# Shaping a nanobody against a MurR/RpiR regulator

A proline stands out in this site, in a loop leading into a helix that begins with aspartate and arginine. The target is a MurR/RpiR family transcriptional regulator from an unclassified Rhizobium, possibly just one domain of it. Structures and binding effects here are a prediction model's presumably sensible guesses, not measurements.

Target: MVRAQSRLCAPKDLEAFRQMIATRLLVFPDRSERVARLALDRPEAIAFGTLQSVARECAVANTTVFRAAQAAGFDGFADFRMMFIRHVRSRHKEK

Starting nanobody: QVQLVESGGGLVQAGGSLRLSCAASGFTFSVWRMEWYRQAPGKEREGLALISDTGHGTRYADSVKGRFTISRDNAKNTVYLQMNSLKPEDTAVYYCNVERPGDDDDYEQYWGQGTQVTVSA

A model of the two together, with the target as the first chain:
């Protein structure tokens, strides 16, 4: 059963993602927290990763990675990953 | 069992104000973020405001930012939506919502029955 997701919950960029976690607007329980921690520590691991590679690195099931993306306000991993791709692109342009 | 009951809706003229309440029971209210949504006829449900478990973090949709304020009273298990400068396009059914982790990595959403807000020109 796919849960309805508010567009309000989805952060627009990585800064918003960090801020929503810091202010407890986004909370990741159990194993999903490992995915959120990886995303904060090494956003390129998400940007250049796959569902499977991220799951492997976090030592979690593939479904956990998918659910972490949903907890962050995205429809799935691909939409979640796009935020990190945009972040990496913007840093290259600023160089 | 989780219950959310919205109240405070009604008919108001454009430019007016309303304060919505959502009374919560059946769960530990103080450790969960709360949200307000609305749904106008023929439209998809729209998220309006988020509030963190402590009440210190808030976030608003652009359409209501500056006009609507979310707050909570954890002693009363109640979340509020103060709506100022109301416009006819704010006419909708307003819902509060809590999203709780279920079993390992699963999430469950609970909704109230909604309260109607009608803003006349």
């Amino acid at each position: 059963m796919v849960r309805a997701q508010s567009r309000l919950c989805a952060p627009k960029d990585l800064e918003a993602f960090r801020q929503m976690i810091a202010t407890r607007l986004l909370v990741f329980p159990d194993r999903s927290e490992r995915v959120a921690r990886l995303a904060l520590d090494r956003p390129e691991a998400i940007a250049f990763g796959t569902l499977q590679s991220v799951a492997r690195e976090c030592a979690v099931a593939n479904t956990t990675v998918f659910r972490a993306a949903q907890a962050a306000g995205f429809d799935g991993f691909a939409d979640f990953r796009m935020m990190f791709i945009r972040h990496v692109r913007s840093r290259h342009k600023e160089k | 069992q989780v219950q959310l009951v919205e109240s405070g809706g009604g008919l108001v003229q454009a430019g007016g104000s309303l304060r919505l309440s959502c009374a919560a029971s059946g769960f530990t209210f103080s450790v969960w973020r709360m949200e307000w949504y609305r749904q106008a006829p023929g439209k998809e449900r729209e998220g309006l405001a988020l509030i963190s478990d402590t009440g210190h973090g808030t976030r608003y949709a652009d359409s209501v930012k500056g006009r609507f304020t979310i707050s909570r009273d954890n002693a009363k298990n109640t979340v509020y939506l103060q709506m100022n400068s109301l416009k006819p396009e704010d006419t909708a059914v307003y819902y509060c919502n809590v999203e709780r982790p279920g079993d390992d990595d699963d999430y469950e959403q609970y909704w109230g029955q909604g309260t109607q807000v009608t803003v006349s020109a």

Nanobody numbering is sequential, not an antibody scheme. Every swap is in the nanobody, and each mutant is compared with the parent sequence, the best design so far.

## 1. L50F/S52T/Q109E

What do these CDR2 and CDR3 swaps do together?

Prediction: The mutant badly underperforms in silico, with no reliable pose. In the parent, Leu50 lies against target Leu8, Cys9 and Leu25, Ser52 meets target Arg24, and Gln109 hydrogen-bonds to the target's Ala4 backbone. No single swap can be blamed.

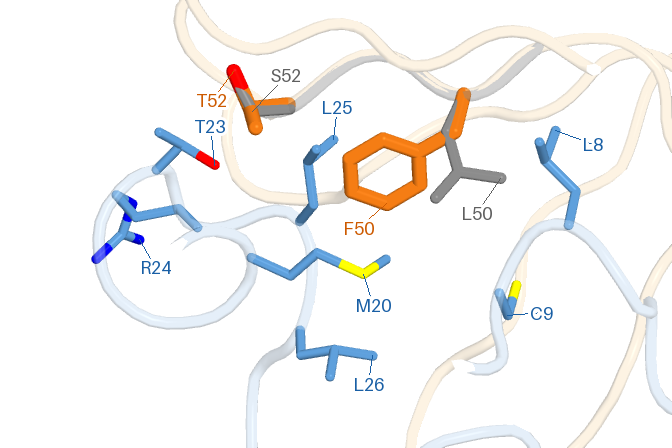
L50F and S52T overlaid on the parent pose near target Leu8, Arg24 and Leu25, with old side chains gray, new ones orange and target residues blue. The close-ups each come from a single predicted structure, whose polar contacts are dashed; only those that persist from model to model count as bonds in the text.

## 2. I51L

Does moving a methyl branch in CDR2 matter?

Prediction: Predicted affinity increases, and I51L is carried forward. Ile51 grazes target Leu25, while Leu51 makes no lasting contact. Elsewhere, Pro101 gains target Phe28, and Asp104 forms backbone hydrogen bonds with target Asp30 and Arg31, suggesting an indirect benefit.

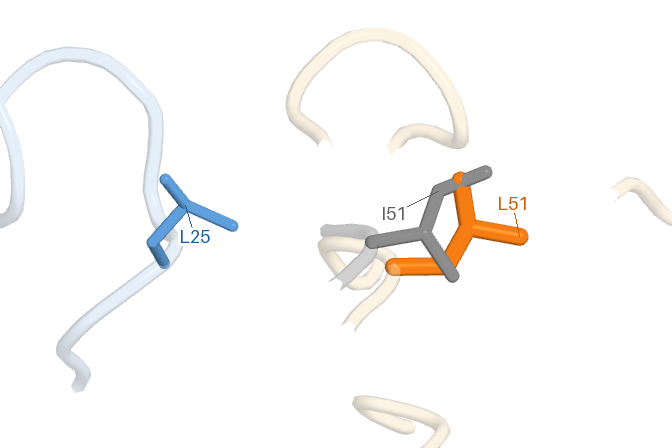
I51L beside target Leu25.

## 3. L48R

What about a charge in the framework?

Prediction: The modelled interaction gets weaker. Either side chain only brushes target Leu8. Glu99 gains a salt bridge to target Arg7, but Arg33 also nears that like charge, and Asp104 loses its backbone bonds, perhaps the greater cost.

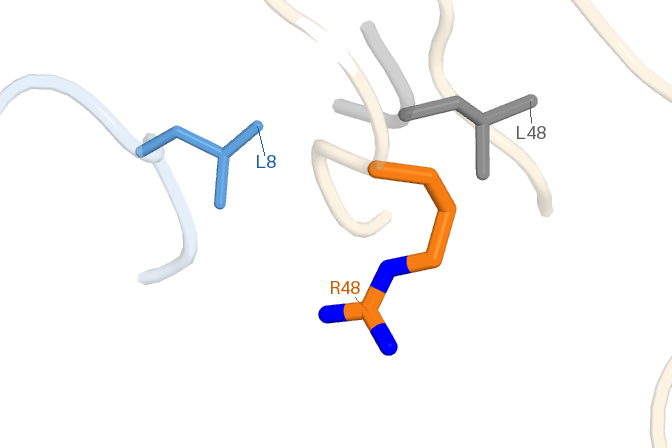
L48R beside target Leu8.

## 4. L50E

How does glutamate fare in this CDR2 position?

Prediction: Predicted affinity decreases sharply, and no dependable pose emerges. Leu50 covers target Leu8 and Leu25, greasy neighbors that would poorly compensate a carboxylate for losing its water.

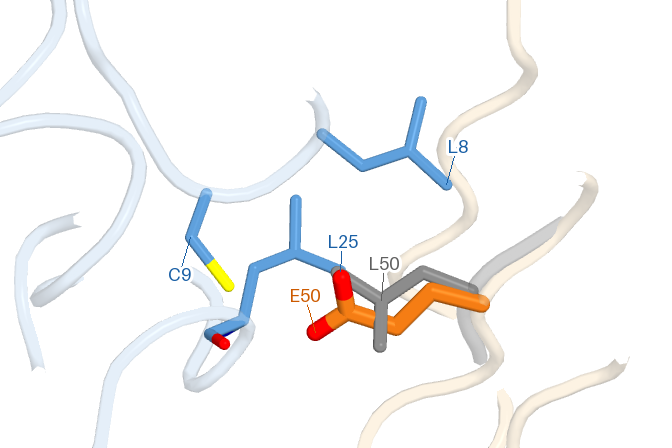
L50E overlaid on the parent pose near target Leu8, Cys9 and Leu25.

## 5. D105P

What does proline do here in CDR3?

Prediction: This is expected to be a much weaker binder, and its placement is uncertain. Asp105 hydrogen-bonds to target Thr64 and forms a salt bridge with target Arg67. Proline can do neither and may also distort the loop.

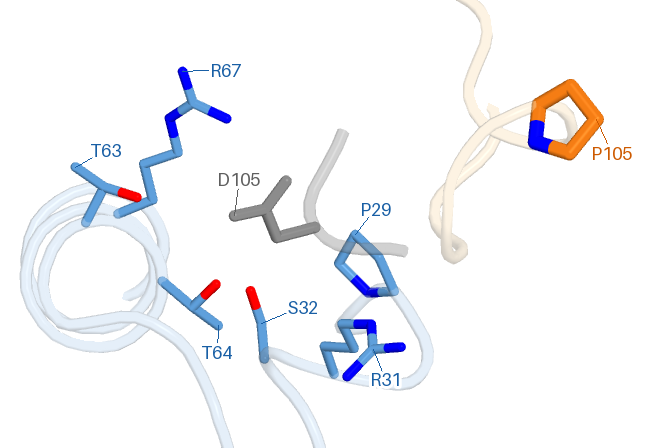
D105P overlaid on the parent pose near target Thr64 and Arg67.

## 6. Y107A

What follows from trimming this CDR3 side chain?

Prediction: The swap is predicted to diminish binding greatly, leaving no credible pose. Tyr107 rests against target Arg3, Pro29 and Ala71 and hydrogen-bonds to the target's Val27 backbone. A methyl group offers neither that surface nor that bond.

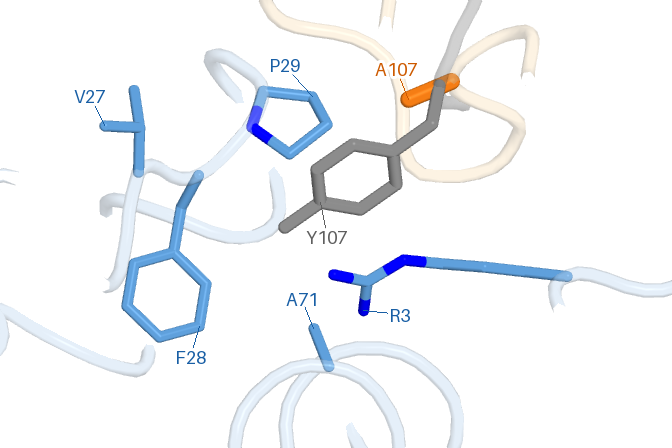
Y107A overlaid on the parent pose near target Arg3, Val27, Pro29 and Ala71.

## 7. Q109D

How does a short acid fare late in CDR3?

Prediction: The mutant underperforms in silico. Gln109 skims target Arg3 and Ala4, whereas Asp109 only skims target Met1. Asp104 again loses its backbone bonds, which may matter more than the local change.

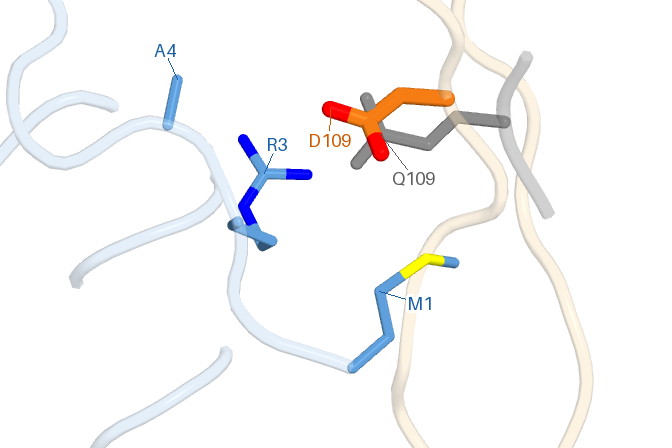
Q109D near target Met1, Arg3 and Ala4.

## 8. A49Q

What happens when this framework residue grows?

Prediction: The modelled interaction gets far weaker, with no settled pose. Ala49 hardly touches target Leu8, so contacts explain little. Glutamine might crowd the nanobody's own fold.

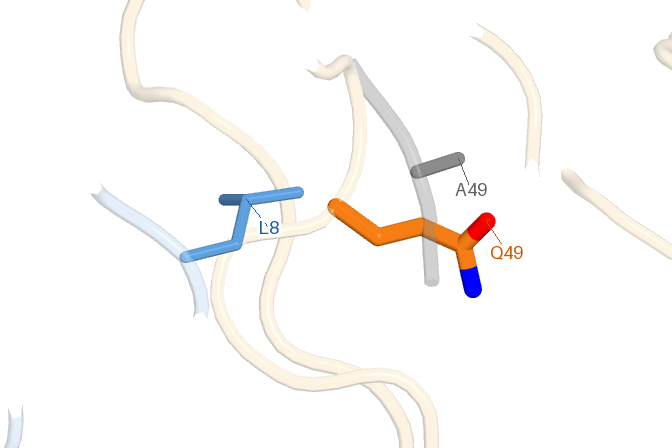
A49Q overlaid on the parent pose near target Leu8.

## 9. L48R/L50V/E99N

What happens when L48R returns with CDR2 and CDR3 swaps?

Prediction: The mutant outperforms in silico, and all three swaps are carried forward. Arg48 still only brushes target Leu8. Val50 keeps the hydrophobic contacts with target Leu8 and Leu25 and adds Cys9. Asn99 trades glutamate's salt bridge with target Arg3 for a hydrogen bond to the target's Ala4 backbone.

Nearby, Arg33 leaves the like-charged target Arg3 and meets Gln5, while Glu35 and Tyr37 engage target Ser6. The target's N-terminal stretch seems to settle differently. L48R was unfavorable alone, but credit cannot be divided here.

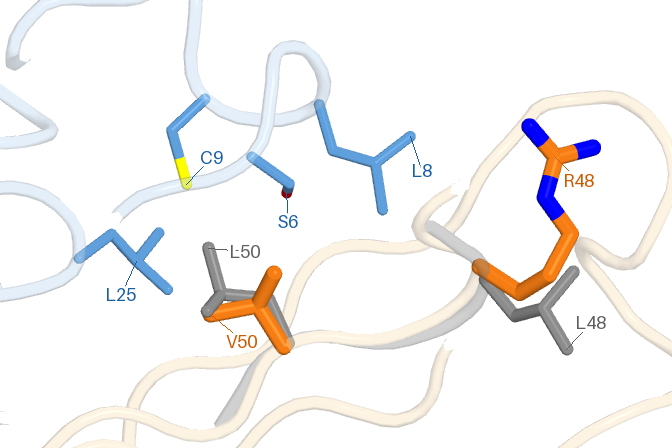
L50V and L48R near target Ser6, Leu8, Cys9 and Leu25.

## 10. Y107R

How does arginine compare with tyrosine in CDR3?

Prediction: Predicted affinity decreases steeply, and no trustworthy pose remains. Tyr107 now contacts target Ala4, Gln5, Val27, Pro29 and Ala71, hydrogen-bonding to Gln5 and the Val27 backbone. A flexible cation probably suits this largely nonpolar niche poorly.

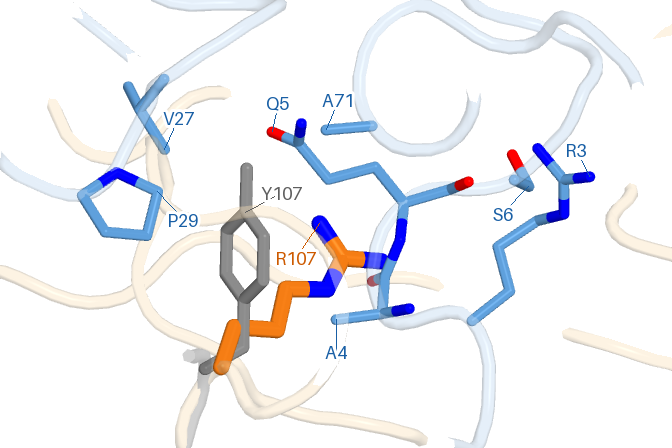
Y107R overlaid on the parent pose near target Gln5, Val27, Pro29 and Ala71.

## 11. D53S

What does removing a CDR2 charge do?

Prediction: The mutant is expected to bind far more weakly and cannot be placed reliably. Asp53 forms a salt bridge with target Arg24, which neutral serine cannot reproduce.

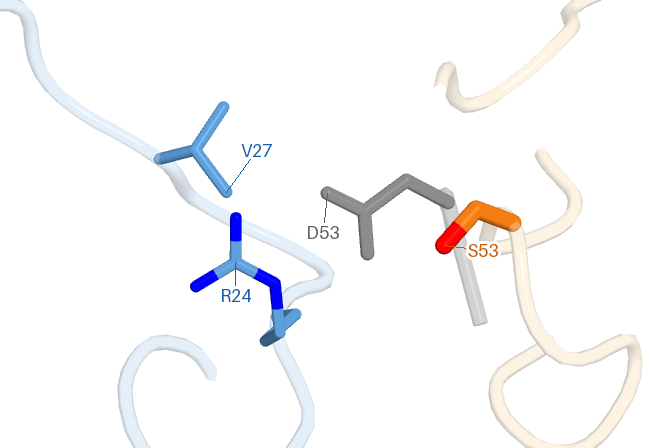
D53S overlaid on the parent pose near target Arg24 and Val27.

## 12. S52D

And adding a charge next door?

Prediction: This swap is predicted to diminish binding severely, with the pose left in doubt. Ser52 sits against target Arg24, so an acid might seem suitable. It may instead lack room or repel the nanobody's own Asp53.

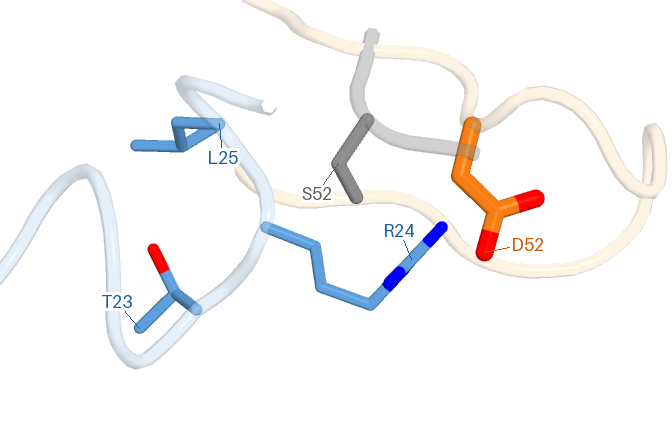
S52D near target Thr23, Arg24 and Leu25.

## 13. S52G/D53V/D106V

How do three nonpolar replacements in CDR2 and CDR3 fare?

Prediction: The mutant underperforms heavily in silico, without a convincing pose. Ser52 and Asp53 both engage target Arg24, while Asp106 just grazes target Pro29. Losing the salt bridge could suffice, as D53S suggests, but the effects are entangled.

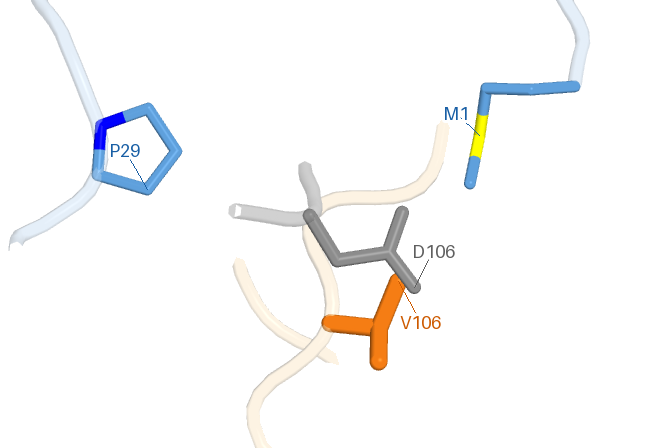
D106V overlaid on the parent pose near target Met1 and Pro29.

## 14. N99F/G102Y/Y107H

What do three new rings do in CDR3?

Prediction: The modelled interaction gets much weaker, and no clear pose is found. Phenylalanine lacks the amide with which Asn99 bonds to target Ala4, tyrosine adds bulk where Gly102 skims target Pro29, and histidine is shorter than Tyr107. Any could contribute.

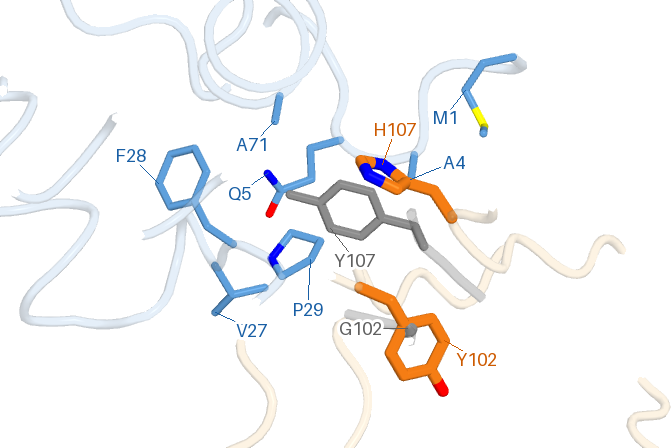
Y107H and G102Y overlaid on the parent pose near target Gln5, Val27 and Pro29.

## 15. Y107W

How does a larger aromatic compare?

Prediction: Predicted affinity decreases, though a pose survives. Trp107 still lies against target Gln5, Val27 and Pro29 but loses Ala4, Ala71 and tyrosine's hydrogen bonds. An aromatic face seems to do only part of the job.

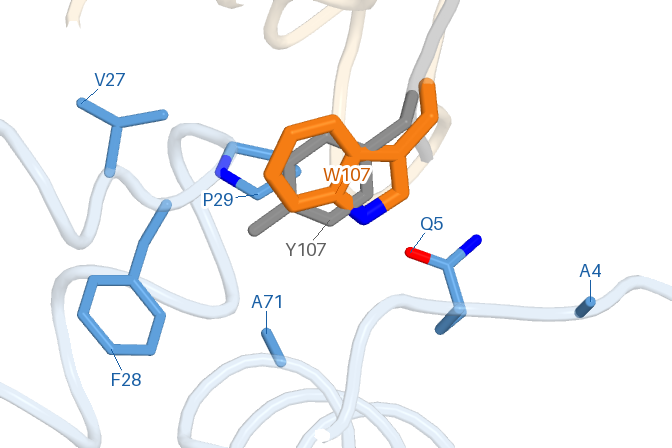
Y107W near target Ala4, Gln5, Val27, Pro29 and Ala71.

## 16. G102S

Does a small side chain matter at this CDR3 glycine?

Prediction: Predicted affinity is essentially unchanged, and the parent sequence stays. The faint touch on target Pro29 disappears, and Asp105 packs less against target Arg67, apparently at little cost.

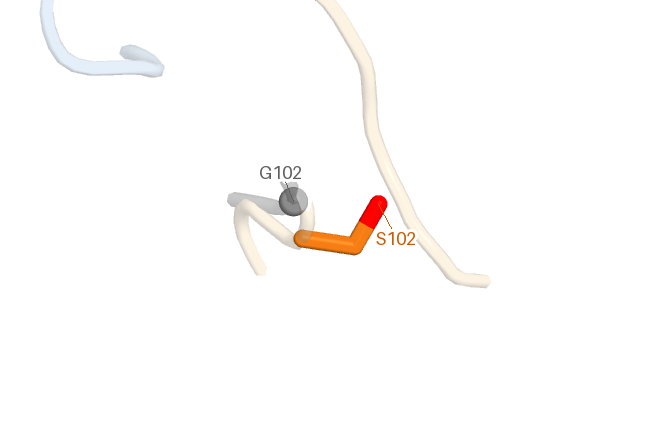
G102S, with no target residue close enough to draw.

## 17. V50E/P101V/D104E

What comes of changing CDR2 and CDR3 together this way?

Prediction: The mutant is expected to be a far weaker binder, with no firm pose. Val50 covers target Leu8, Cys9 and Leu25, Pro101 lies along target Val27 to Pro29, and Asp104 pairs with target Arg31. Glu50 was already unfavorable alone, so the other swaps cannot be judged.

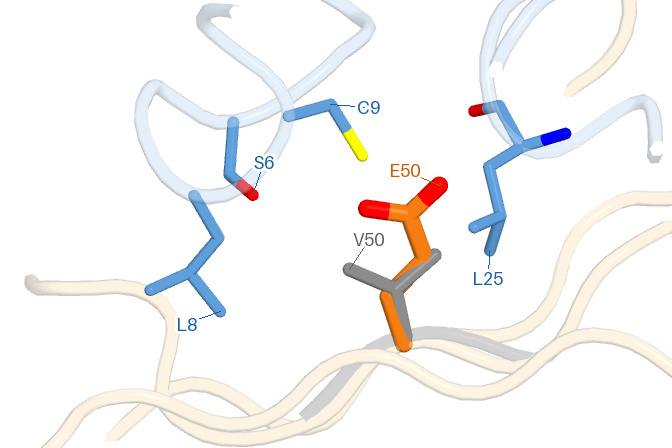
V50E overlaid on the parent pose near target Leu8, Cys9 and Leu25.

## 18. F29I

What does an aliphatic residue do here in CDR1?

Prediction: The swap is predicted to boost binding and is carried forward. Neither the nanobody's Phe29 nor Ile29 steadily touches the target, so contacts do not explain the gain.

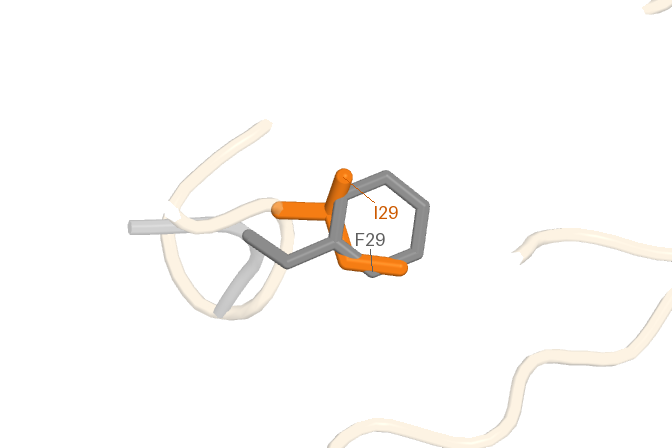
F29I, with no target residue close enough to draw.

## 19. D105L

How does leucine compare with this CDR3 acid?

Prediction: The modelled interaction gets weaker. Leu105 reaches target Pro29, Ser32, Arg67, Ala68 and Ala71 but gives up the Thr64 hydrogen bond and Arg67 salt bridge. Asn99 and Asp104 also lose hydrogen bonds to the target. Broader packing apparently cannot replace the polar pairing.

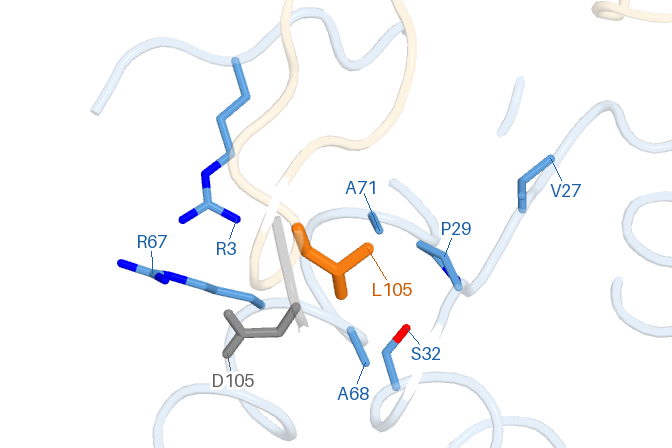
D105L near target Pro29, Ser32, Arg67, Ala68 and Ala71.

## The resulting design

The best design is mutant 18, carrying F29I/L48R/L50V/I51L/E99N. It far outperforms the starting nanobody in silico, although its predicted interface is only moderately confident.

Final sequence: QVQLVESGGGLVQAGGSLRLSCAASGFTISVWRMEWYRQAPGKEREGRAVLSDTGHGTRYADSVKGRFTISRDNAKNTVYLQMNSLKPEDTAVYYCNVNRPGDDDDYEQYWGQGTQVTVSA

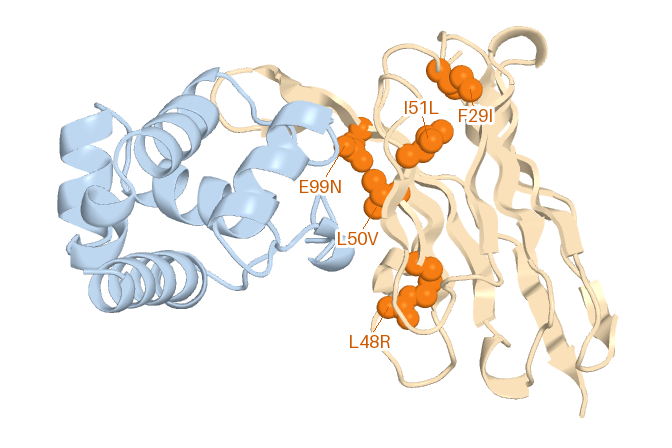
The final complex, with the target pale blue, the nanobody pale orange and side chains that differ from the start as orange spheres.

## What this target wants

The predictions favor tyrosine at nanobody position 107, with its ring against target Pro29 and hydrogen bonds to target Gln5 and Val27. They favor aspartates at 53 and 105, facing target Arg24 and Arg67, and an aliphatic residue, valine or leucine, at 50 over target Leu8, Cys9 and Leu25.

Pro101 and Asp104 line the target from Val27 to Arg31, while Arg33, Glu35, Tyr37 and Asn99 hold its Ala4 to Ser6 stretch and Arg59 bonds to its Leu8 backbone, though none was tested alone. Away from direct contact, the predictions prefer Ile29 and Leu51 in the nanobody.

They argue against acids at 50, 52 and 109, glutamine at 49, losing the charge at 53 or 105, and every replacement tried for Tyr107.